# Recognition of a Mixed Helix-and-Strand Surface on a DUF4157 Domain

The surface covered here is a mixed one. Part of it is greasy, built from nonpolar side chains on helices. Part is a short strand whose backbone is open to hydrogen bonding, and part is a helix rich in histidine. It belongs to a DUF4157 domain-containing protein from Gammaproteobacteria, whose sequence carries the HEXXH motif typical of zinc-dependent metallopeptidases. The binder is a small single-chain protein of 82 residues, with three strands followed by two helices and a C-terminal loop.

Target sequence: MLEQIENWIDSTNLKYSSQKVSCDKFSNEFDGFYPTEFLKNAYYVVVDQIPKPDFVGLREMGLGDFVDMDAAGITYKNTYYILPHVATNLRVHFHELVHVAQ

Starting binder sequence: DSYYIYTIKTSFKAKDGRTMRLKLSKGEDDSWTARAYDENDEEIPVEEYLKAYGKEFGIEPEEAYRIIQLLFSNMSFDEPDQ

A model of the two together, with the target as the first chain:
């Protein structure tokens, strides 16, 4: 199961490759908090629906609650996905970058 | 601003009929905690939850923890309760 989720994450980040925006645009706003090199290698995508894995196996393992939650954002490796209504809030980007750094 | 403060509850039913519950709480600093409960809402060690979950679904407790962490800890919410 863990390998399936990791593969899905990698495929999802690849699927959105042409739509992702480099976080280096925040270099001035986040000066002193995040290194410029980190920001250059972090990305976000504004999406109408937060991408989450939805295999039948997840629900069979009692993980359907994850699939059904109404998240406003999610971080997969170096890329985070956020809804349009939060995407203009600099504080949202700051917080999602904490997930990227982890 | 408490944009990312939230609490969620999830559960599974073991083959022996027990409903085991996990409560995940995430604070403003993106730290999170997990607490587990039995069918009587009495707190049990999270390790006991993970062992029972792993036995029920045929995975090691460590893998169960990694799956839960991967699926829940990276989400962000604009409402406090799920």
């Amino acid at each position: 199961m863990l390998e399936q989720i990791e593969n899905w994450i990698d495929s999802t980040n690849l699927k959105y490759s042409s739509q992702k925006v480099s976080c280096d645009k925040f270099s001035n706003e986040f000066d002193g908090f995040y290194p410029t090199e980190f920001l250059k290698n972090a990305y976000y995508v504004v999406v109408d629906q937060i991408p989450k894995p939805d295999f039948v196996g997840l629900r069979e393992m009692g993980l359907g609650d994850f699939v059904d939650m109404d998240a406003a954002g999610i971080t997969y490796k170096n890329t985070y996905y956020i809804l349009p209504h939060v995407a203009t809030n600099l504080r949202v980007h700051f917080h999602e970058l904490v997930h990227v750094a982890q | 601003d408490s944009y990312y403060i939230y609490t969620i509850k999830t559960s599974f039913k073991a083959k022996d009929g027990r409903t085991m519950r996990l409560k995940l709480s995430k604070g403003e600093d993106d730290s999170w905690t997990a607490r587990a409960y039995d069918e009587n809402d009495e707190e049990i060690p999270v390790e006991e939850y993970l062992k029972a979950y792993g036995k029920e679904f045929g995975i090691e407790p460590e893998e169960a923890y990694r799956i839960i962490q991967l699926l829940f800890s990276n989400m962000s919410f604009d409402e406090p309760d799920q």

All structures and binding effects described here are computed estimates, and only experiments could confirm them.

In the starting model, the binder's second helix lies against the greasy part of the target: I67 and L70 meet M1, L2, I5 and I9, while L71 and F72 reach L63, F66 and M69. The loop after that helix, from M75 to D78, runs along target residues M69 to I74. The binder's strands and N-terminal loop face D65, M69 and the histidine-rich helix, which includes H95, E96 and H99. Each variant below changes the best design so far, called the parent.

## The C-terminal loop and the third strand

The first variant carries D78T, near the binder's C-terminus. It ranks lower than the parent, which is kept. In the parent, D78 touches the target's A72 and hydrogen-bonds to H85. T78 still touches A72 but loses the bond to H85, perhaps because threonine has no negative charge to offer a histidine. Elsewhere, K26 loses its hydrogen bond to H99, and small contacts from L70 and N74 disappear.

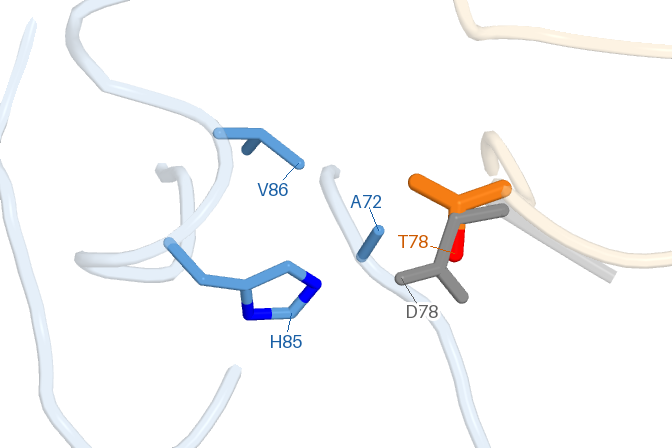
D78T in close-up, with the old side chain in gray, the new one in orange and target residues A72, H85 and V86 in blue. Throughout, dashed lines are the polar contacts of just the one model drawn; a bond that most other predictions lack is treated as absent in the text.

The next variant combines D30E, on the third strand, with M75L, in the loop after the second helix. The pair is predicted to improve binding, and this design becomes the new parent. D30 hydrogen-bonds to the target's H99; E30 bonds to H95 instead and also touches V98. L75 rests on F66 and I74, just as M75 does, so one nonpolar side chain replaces another on a nonpolar site. The backbone of S11 also gains a hydrogen bond to D65. Because the mutations arrive together, neither can be credited alone.

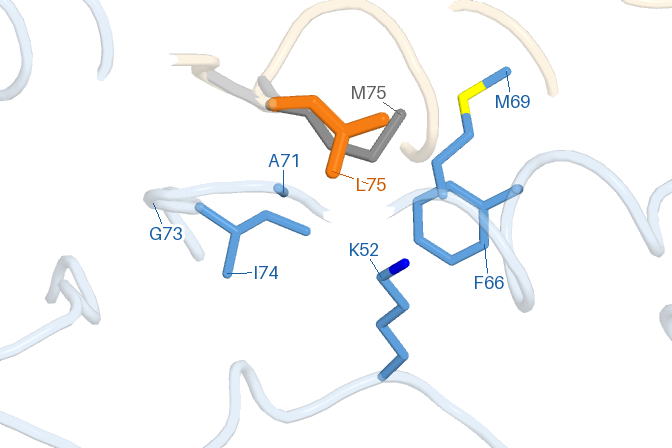
M75L in close-up, beside target residues K52, F66, M69, A71, G73 and I74.

## The second helix and the first strand

I67K places a lysine in the middle of the second helix. Predicted affinity decreases sharply, and the parent stands. I67 sits among the target's M1, L2 and I5, an entirely nonpolar neighborhood. The variant's model is too uncertain for its new contacts to be read, but a positive charge is probably unwelcome where a greasy side chain was buried against greasy partners.

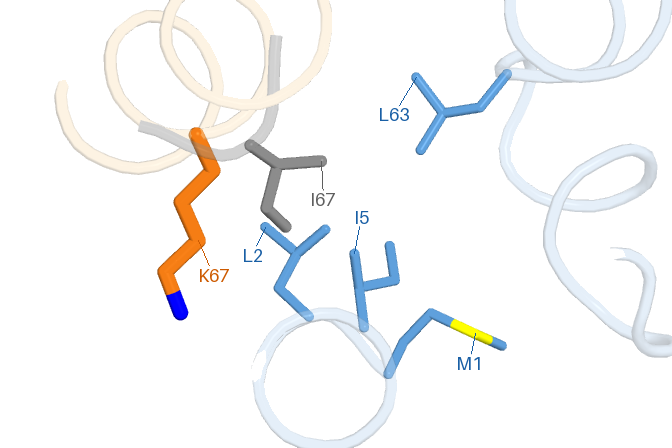
I67K in close-up, beside target residues M1, L2, I5 and L63.

I8G strips the side chain from a residue on the first strand. The predicted effect is strongly negative, so the parent is retained. I8 covers the target's M69, and glycine has nothing with which to replace that nonpolar contact, which likely accounts for part of the loss. The neighborhood shifts too: T10 gives up its contact and hydrogen bond with D65 and bonds to the backbone of G62 instead, and E30 loses its bond to H95.

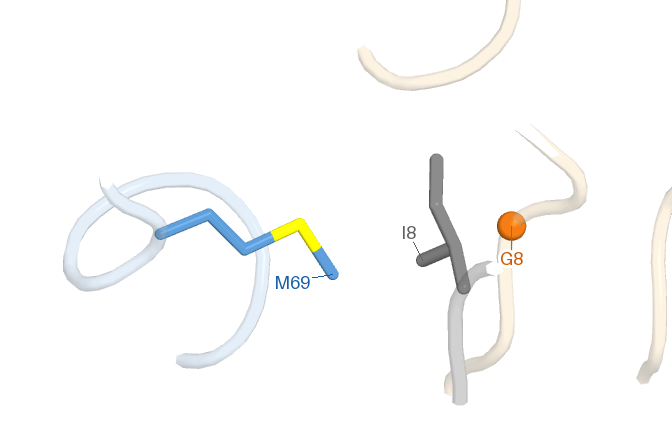
I8G in close-up, beside target residue M69.

L75Y returns to the loop after the second helix, exchanging leucine for a much larger aromatic residue. Predicted binding is greatly reduced, and L75 stays in the parent. The contacts alone would not suggest this. Y75 keeps I74, adds K52, M69 and A71, and hydrogen-bonds to the backbone of F66. Other parts of the interface pay, however: the backbone of S11 loses its bond to D65, and K26 loses its bond to H99. One plausible reading is that the site has too little room for the bulkier ring.

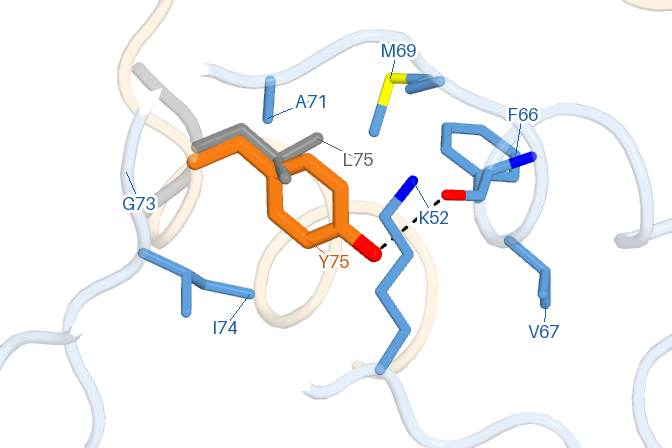
L75Y in close-up, beside target residues K52, F66, V67, M69, A71, G73 and I74.

L71F and S73Q are introduced together on the second helix. This variant ranks far lower, and the parent is unchanged. In the parent, L71 sits against the target's I5 and F66, while S73 only grazes H99. The model of the variant is not settled enough to show what F71 or Q73 does. Both new side chains are larger than the old ones, so crowding is possible, but the result cannot be assigned to either mutation.

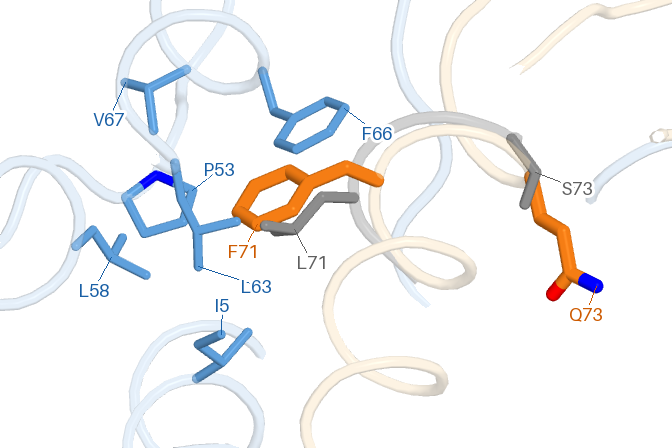
L71F and S73Q in close-up, beside target residues I5, P53, L58, L63, F66 and V67.

F72V trims an aromatic residue on the same helix to a small aliphatic one. It is predicted to impair binding severely, and F72 is kept. The phenylalanine covers both F66 and M69 on the target; V72 has only a marginal contact with F66. Valine is nonpolar too, so the likely shortfall is size. L75 picks up a contact with M69, which evidently does not compensate, and Y3 loses its contacts with V92 and E96.

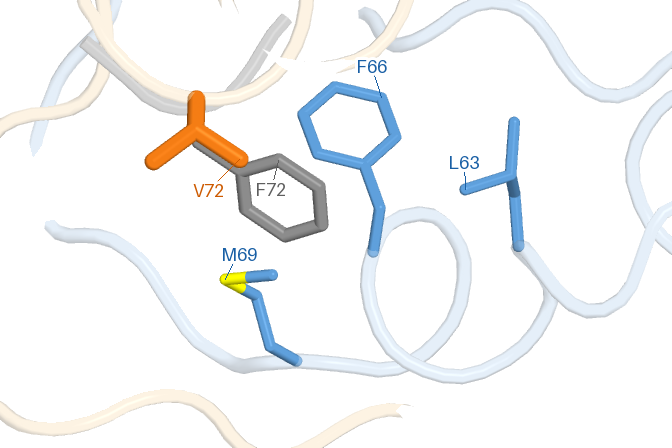
F72V in close-up, beside target residues L63, F66 and M69.

## The loop along the target's strand

S76N enlarges a small polar residue in the C-terminal loop. Predicted affinity decreases, though less drastically than for F72V, and the parent remains. Residue 76 pairs through its backbone with the target's A72 and G73, and both serine and asparagine preserve that pairing. The side chains differ: S76 hydrogen-bonds to H95 and E96, N76 to E96 and H99, and the serine's close contact with G73 is lost. Asparagine can still hydrogen-bond, so its extra bulk may be what suits this spot less well.

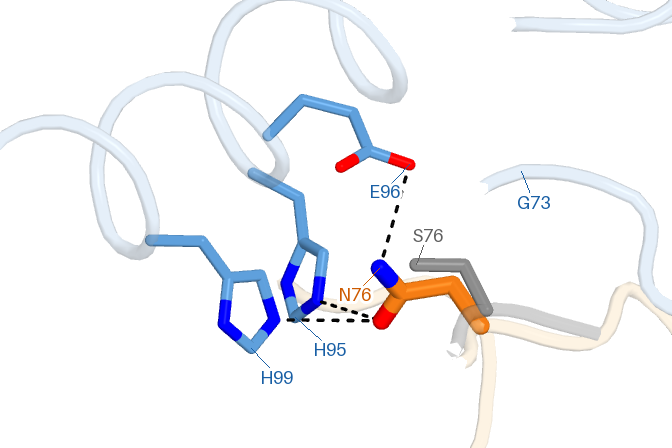
S76N in close-up, beside target residues G73, H95, E96 and H99.

F77D substitutes an acidic residue for the neighboring phenylalanine. The predicted effect is strongly negative, and F77 is retained. The aromatic side chain lies over the target's M69, D70 and A71. No reliable placement emerges for D77, so its contacts remain unknown. Aspartate lacks the nonpolar surface to cover M69 and A71, and its negative charge would probably be unfavorable near D70.

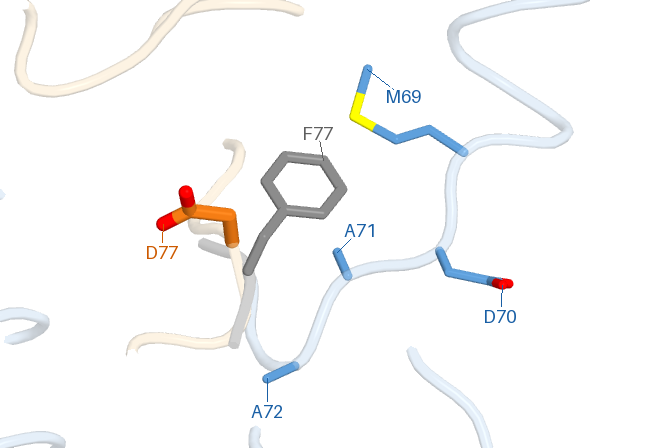
F77D in close-up, beside target residues M69, D70, A71 and A72.

## The N-terminal loop and its surroundings

Y3K replaces a tyrosine near the start of the binder with lysine. Predicted binding is essentially unchanged, and since there is no gain, the parent carries on. That is striking, because Y3 touches V86, V92, H95 and E96 on the target and hydrogen-bonds to E96, whereas K3 makes no lasting contact at all. The contacts do not explain why so little changes; they may simply contribute little to the predicted affinity.

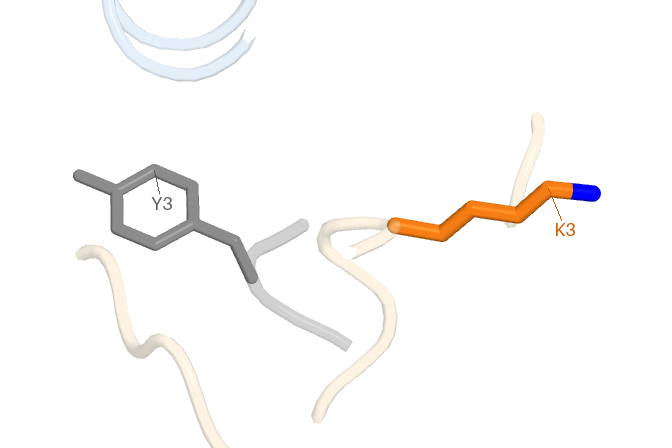
Y3K in close-up, with the old binder laid onto the new pose and no target residue close enough to be drawn.

Y4Q changes the next residue along, from an aromatic side chain to a polar amide. It ranks level with the parent, which is therefore kept. Y4 rests against the target's H95, and Q4 does the same. The shared contact fits the flat result and suggests that an aromatic ring is not essential here.

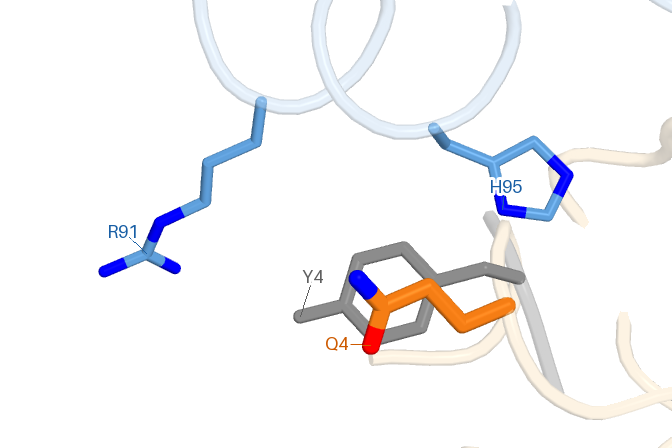
Y4Q in close-up, beside target residues R91 and H95.

S73G removes the small side chain near the end of the second helix. Predicted binding is improved, and the variant becomes the parent. Direct contact says little about why, since S73 and G73 both only brush H99. The one recorded gain is next door, where the side chain of N74 now hydrogen-bonds to the backbone of the target's T75. That bond may help, but it is slender evidence for the whole improvement.

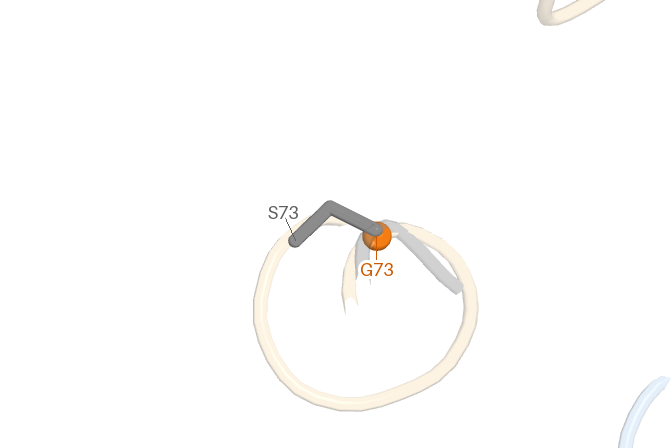
S73G in close-up, with no target residue close enough to be drawn.

Y3K is tried again on this new parent, now joined by K55E on the first helix. The pair leaves predicted affinity about where it was, and neither mutation is adopted. Y3 again gives up its contacts with V92, H95 and E96, including the hydrogen bond to E96, and K3 finds no stable partner. Residue 55 has no lasting target contact as either lysine or glutamate. A salt bridge between the binder's D1 and the target's R91 also vanishes, while Y4 gains a contact with V92. As a pair, the mutations repeat the neutral result of Y3K alone.

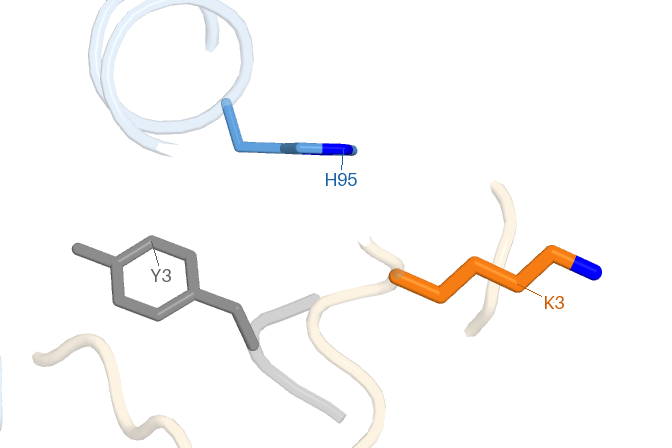
Y3K in close-up, with the old binder laid onto the new pose beside target residue H95.

## The strands facing D65 and the histidines

T10V exchanges a hydroxyl-bearing residue on the first strand for a nonpolar one of similar size. This variant ranks lower, so T10 stays. In the parent, T10 touches the target's D65 and hydrogen-bonds to it; V10 only skims that residue. A valine side chain cannot form hydrogen bonds, which probably matters beside an acidic partner. The bond from N74 to the backbone of T75 also disappears, as does a contact between F57 and E60.

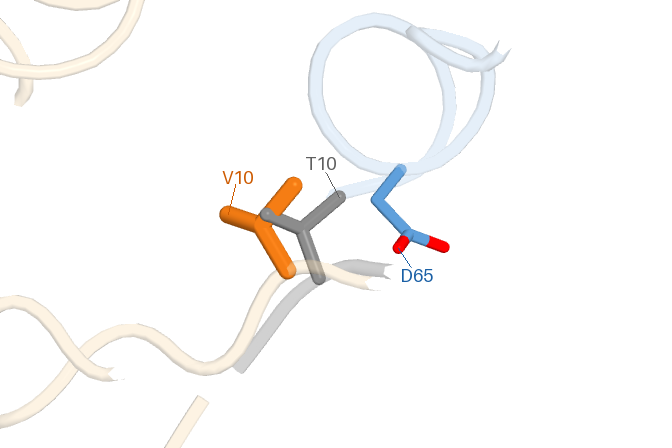
T10V in close-up, beside target residue D65.

Y4E and R66Y come as a pair, one in the N-terminal loop and the other on the second helix. Predicted binding is unchanged, and the parent is not replaced. Y4 touches R91 and H95 on the target, whereas E4 forms a salt bridge with R91. At the same time D1 loses its own salt bridge with R91, so one acidic residue may merely be standing in for another. R66 and Y66 both rest against L2. The result is flat for the pair, and opposing effects that cancel cannot be excluded.

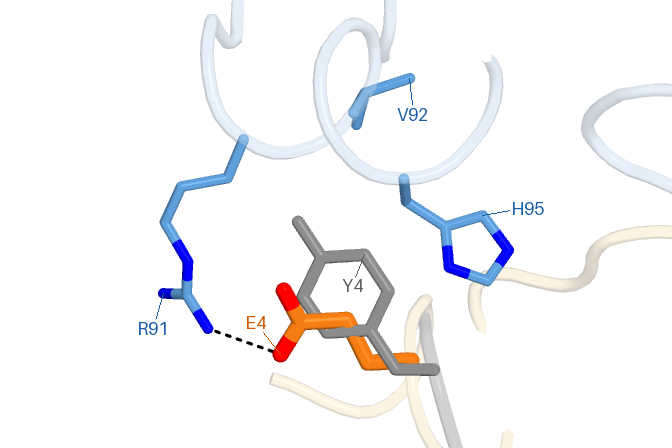
Y4E in close-up, beside target residues R91, V92 and H95.

E30G takes away the entire side chain at a position on the third strand that was altered earlier. The variant ranks higher and becomes the new parent. E30 hydrogen-bonds to the target's H95 and touches V98; G30 merely grazes V98 and Q102, and the salt bridge from D1 to R91 is lost as well. On contacts alone, this looks like a step backward, so they do not explain the gain. The prediction does suggest that an acidic side chain facing the histidines is not required here.

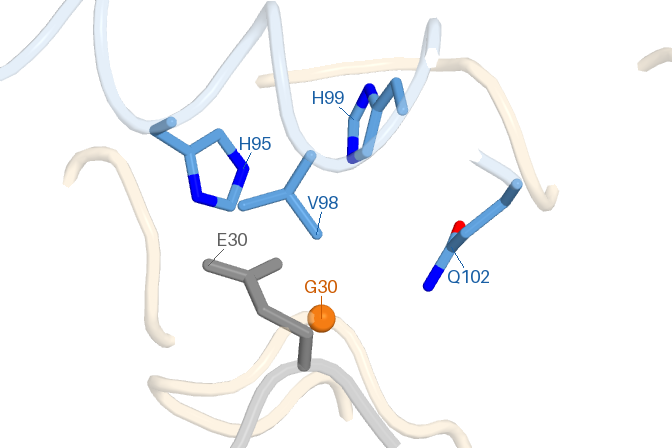
E30G in close-up, beside target residues H95, V98, H99 and Q102.

K9N and T10V together alter adjacent residues on the first strand. Predicted affinity falls steeply, and the parent is kept. K9 and N9 both lie at the fringe of D65 and M69, so their contacts look alike. V10 again loses the hydrogen bond to D65, and this time the backbone bond from S11 to D65 goes too, which may leave the acidic residue poorly satisfied. T10V alone was a milder setback, but on an earlier parent, so the share due to K9N remains uncertain.

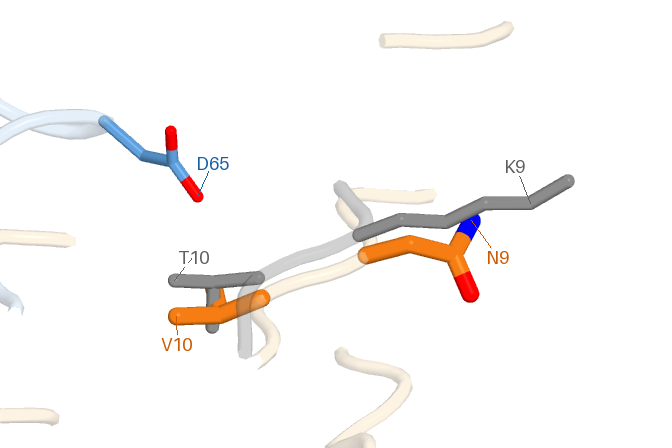
K9N and T10V in close-up, beside target residue D65.

## The second strand, the loop and the first strand

K26E reverses a charge on the second strand, and L75I accompanies it in the C-terminal loop. The combination is predicted to impair binding, and both original residues remain. Yet E26 keeps the hydrogen bond to the target's H99 and adds one to H95, while I75 holds on to F66 and I74 and also reaches M69 and A71. The losses fall on Y3, which no longer touches A72, V86 or V92. Since Y3K has little predicted effect, those losses are a weak explanation. The contacts leave the result unexplained, and the two mutations cannot be separated.

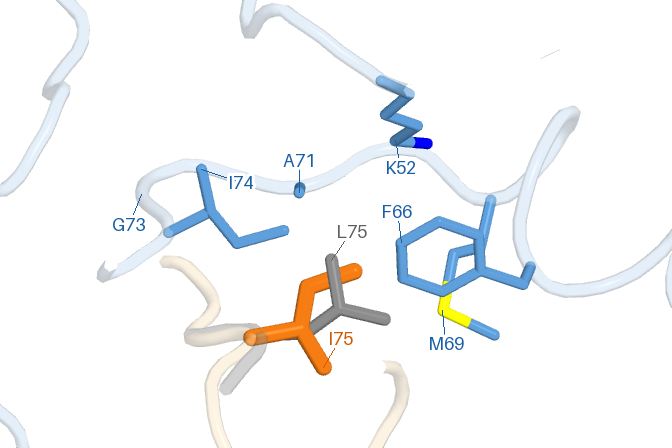
L75I in close-up, beside target residues K52, F66, M69, A71, G73 and I74.

I8G is tested once more, now on a parent with glycine at positions 30 and 73. Predicted binding is again greatly reduced, and I8 is retained. As before, the cover over the target's M69 disappears. N74 also loses its hydrogen bond to the backbone of T75, and Y3 its contact with A72. The same large penalty on two different parents strengthens the inference that this nonpolar contact matters.

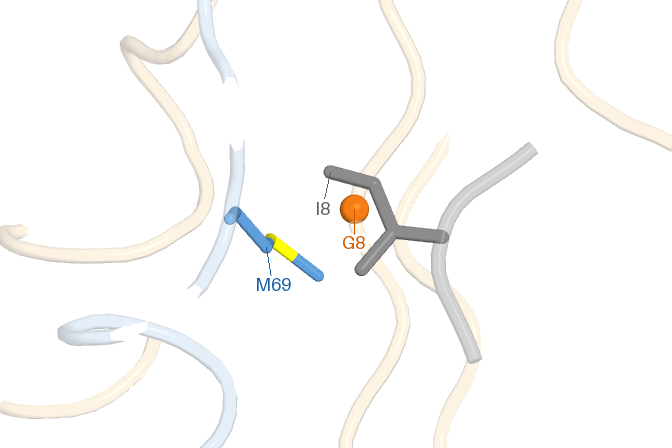
I8G in close-up, beside target residue M69.

## The final design

The best design is the parent left standing after this last variant. It differs from the starting binder by D30G, S73G and M75L, and it ranks far higher than the start in the predictions. Its modelled interface keeps the original plan: the second helix on the greasy surface, the C-terminal loop paired with the target's strand, and the first strand beside D65 and M69.

Final binder sequence: DSYYIYTIKTSFKAKDGRTMRLKLSKGEDGSWTARAYDENDEEIPVEEYLKAYGKEFGIEPEEAYRIIQLLFGNLSFDEPDQ

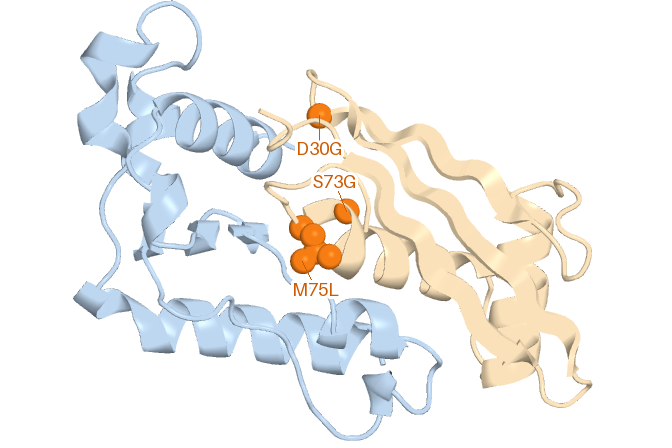
The whole final complex, with the target in pale blue, the binder in pale orange and the side chains that differ from the start as orange spheres.

## What this target wants from a binder

The predictions favor a nonpolar core. I67 should stay greasy against M1, L2 and I5, and F72 should stay large enough to cover F66 and M69. I8 needs a side chain that shields M69, since glycine fails there on both parents. Leucine is the safest choice at position 75: tyrosine fares far worse, while the cases for leucine over methionine and over isoleucine both rest on paired mutations. L71 is best left alone, although its only test also involves S73Q.

Along the target's strand, the predictions favor a small residue at 76, an aromatic one at 77 and an acidic one at 78, where H85 offers a partner. At position 10, a side chain that can hydrogen-bond to D65 is preferred to a nonpolar one of similar size.

Other positions look more forgiving. Y3 and Y4 tolerate polar or charged replacements with little predicted change, despite their visible contacts. Glycine is favored at 73 and at 30, even though a side chain at 30 can reach the histidines. Y53, F57, E63 and L70 make contacts throughout but are never varied, so their importance is untested.

What to avoid, on this evidence, is a charge placed in the greasy surface, the loss of a side chain that covers M69, and extra bulk in the loop beside the strand. More contacts do not guarantee a better prediction: L75Y gains several at its own site and ranks far lower, while E30G gives some up and ranks higher.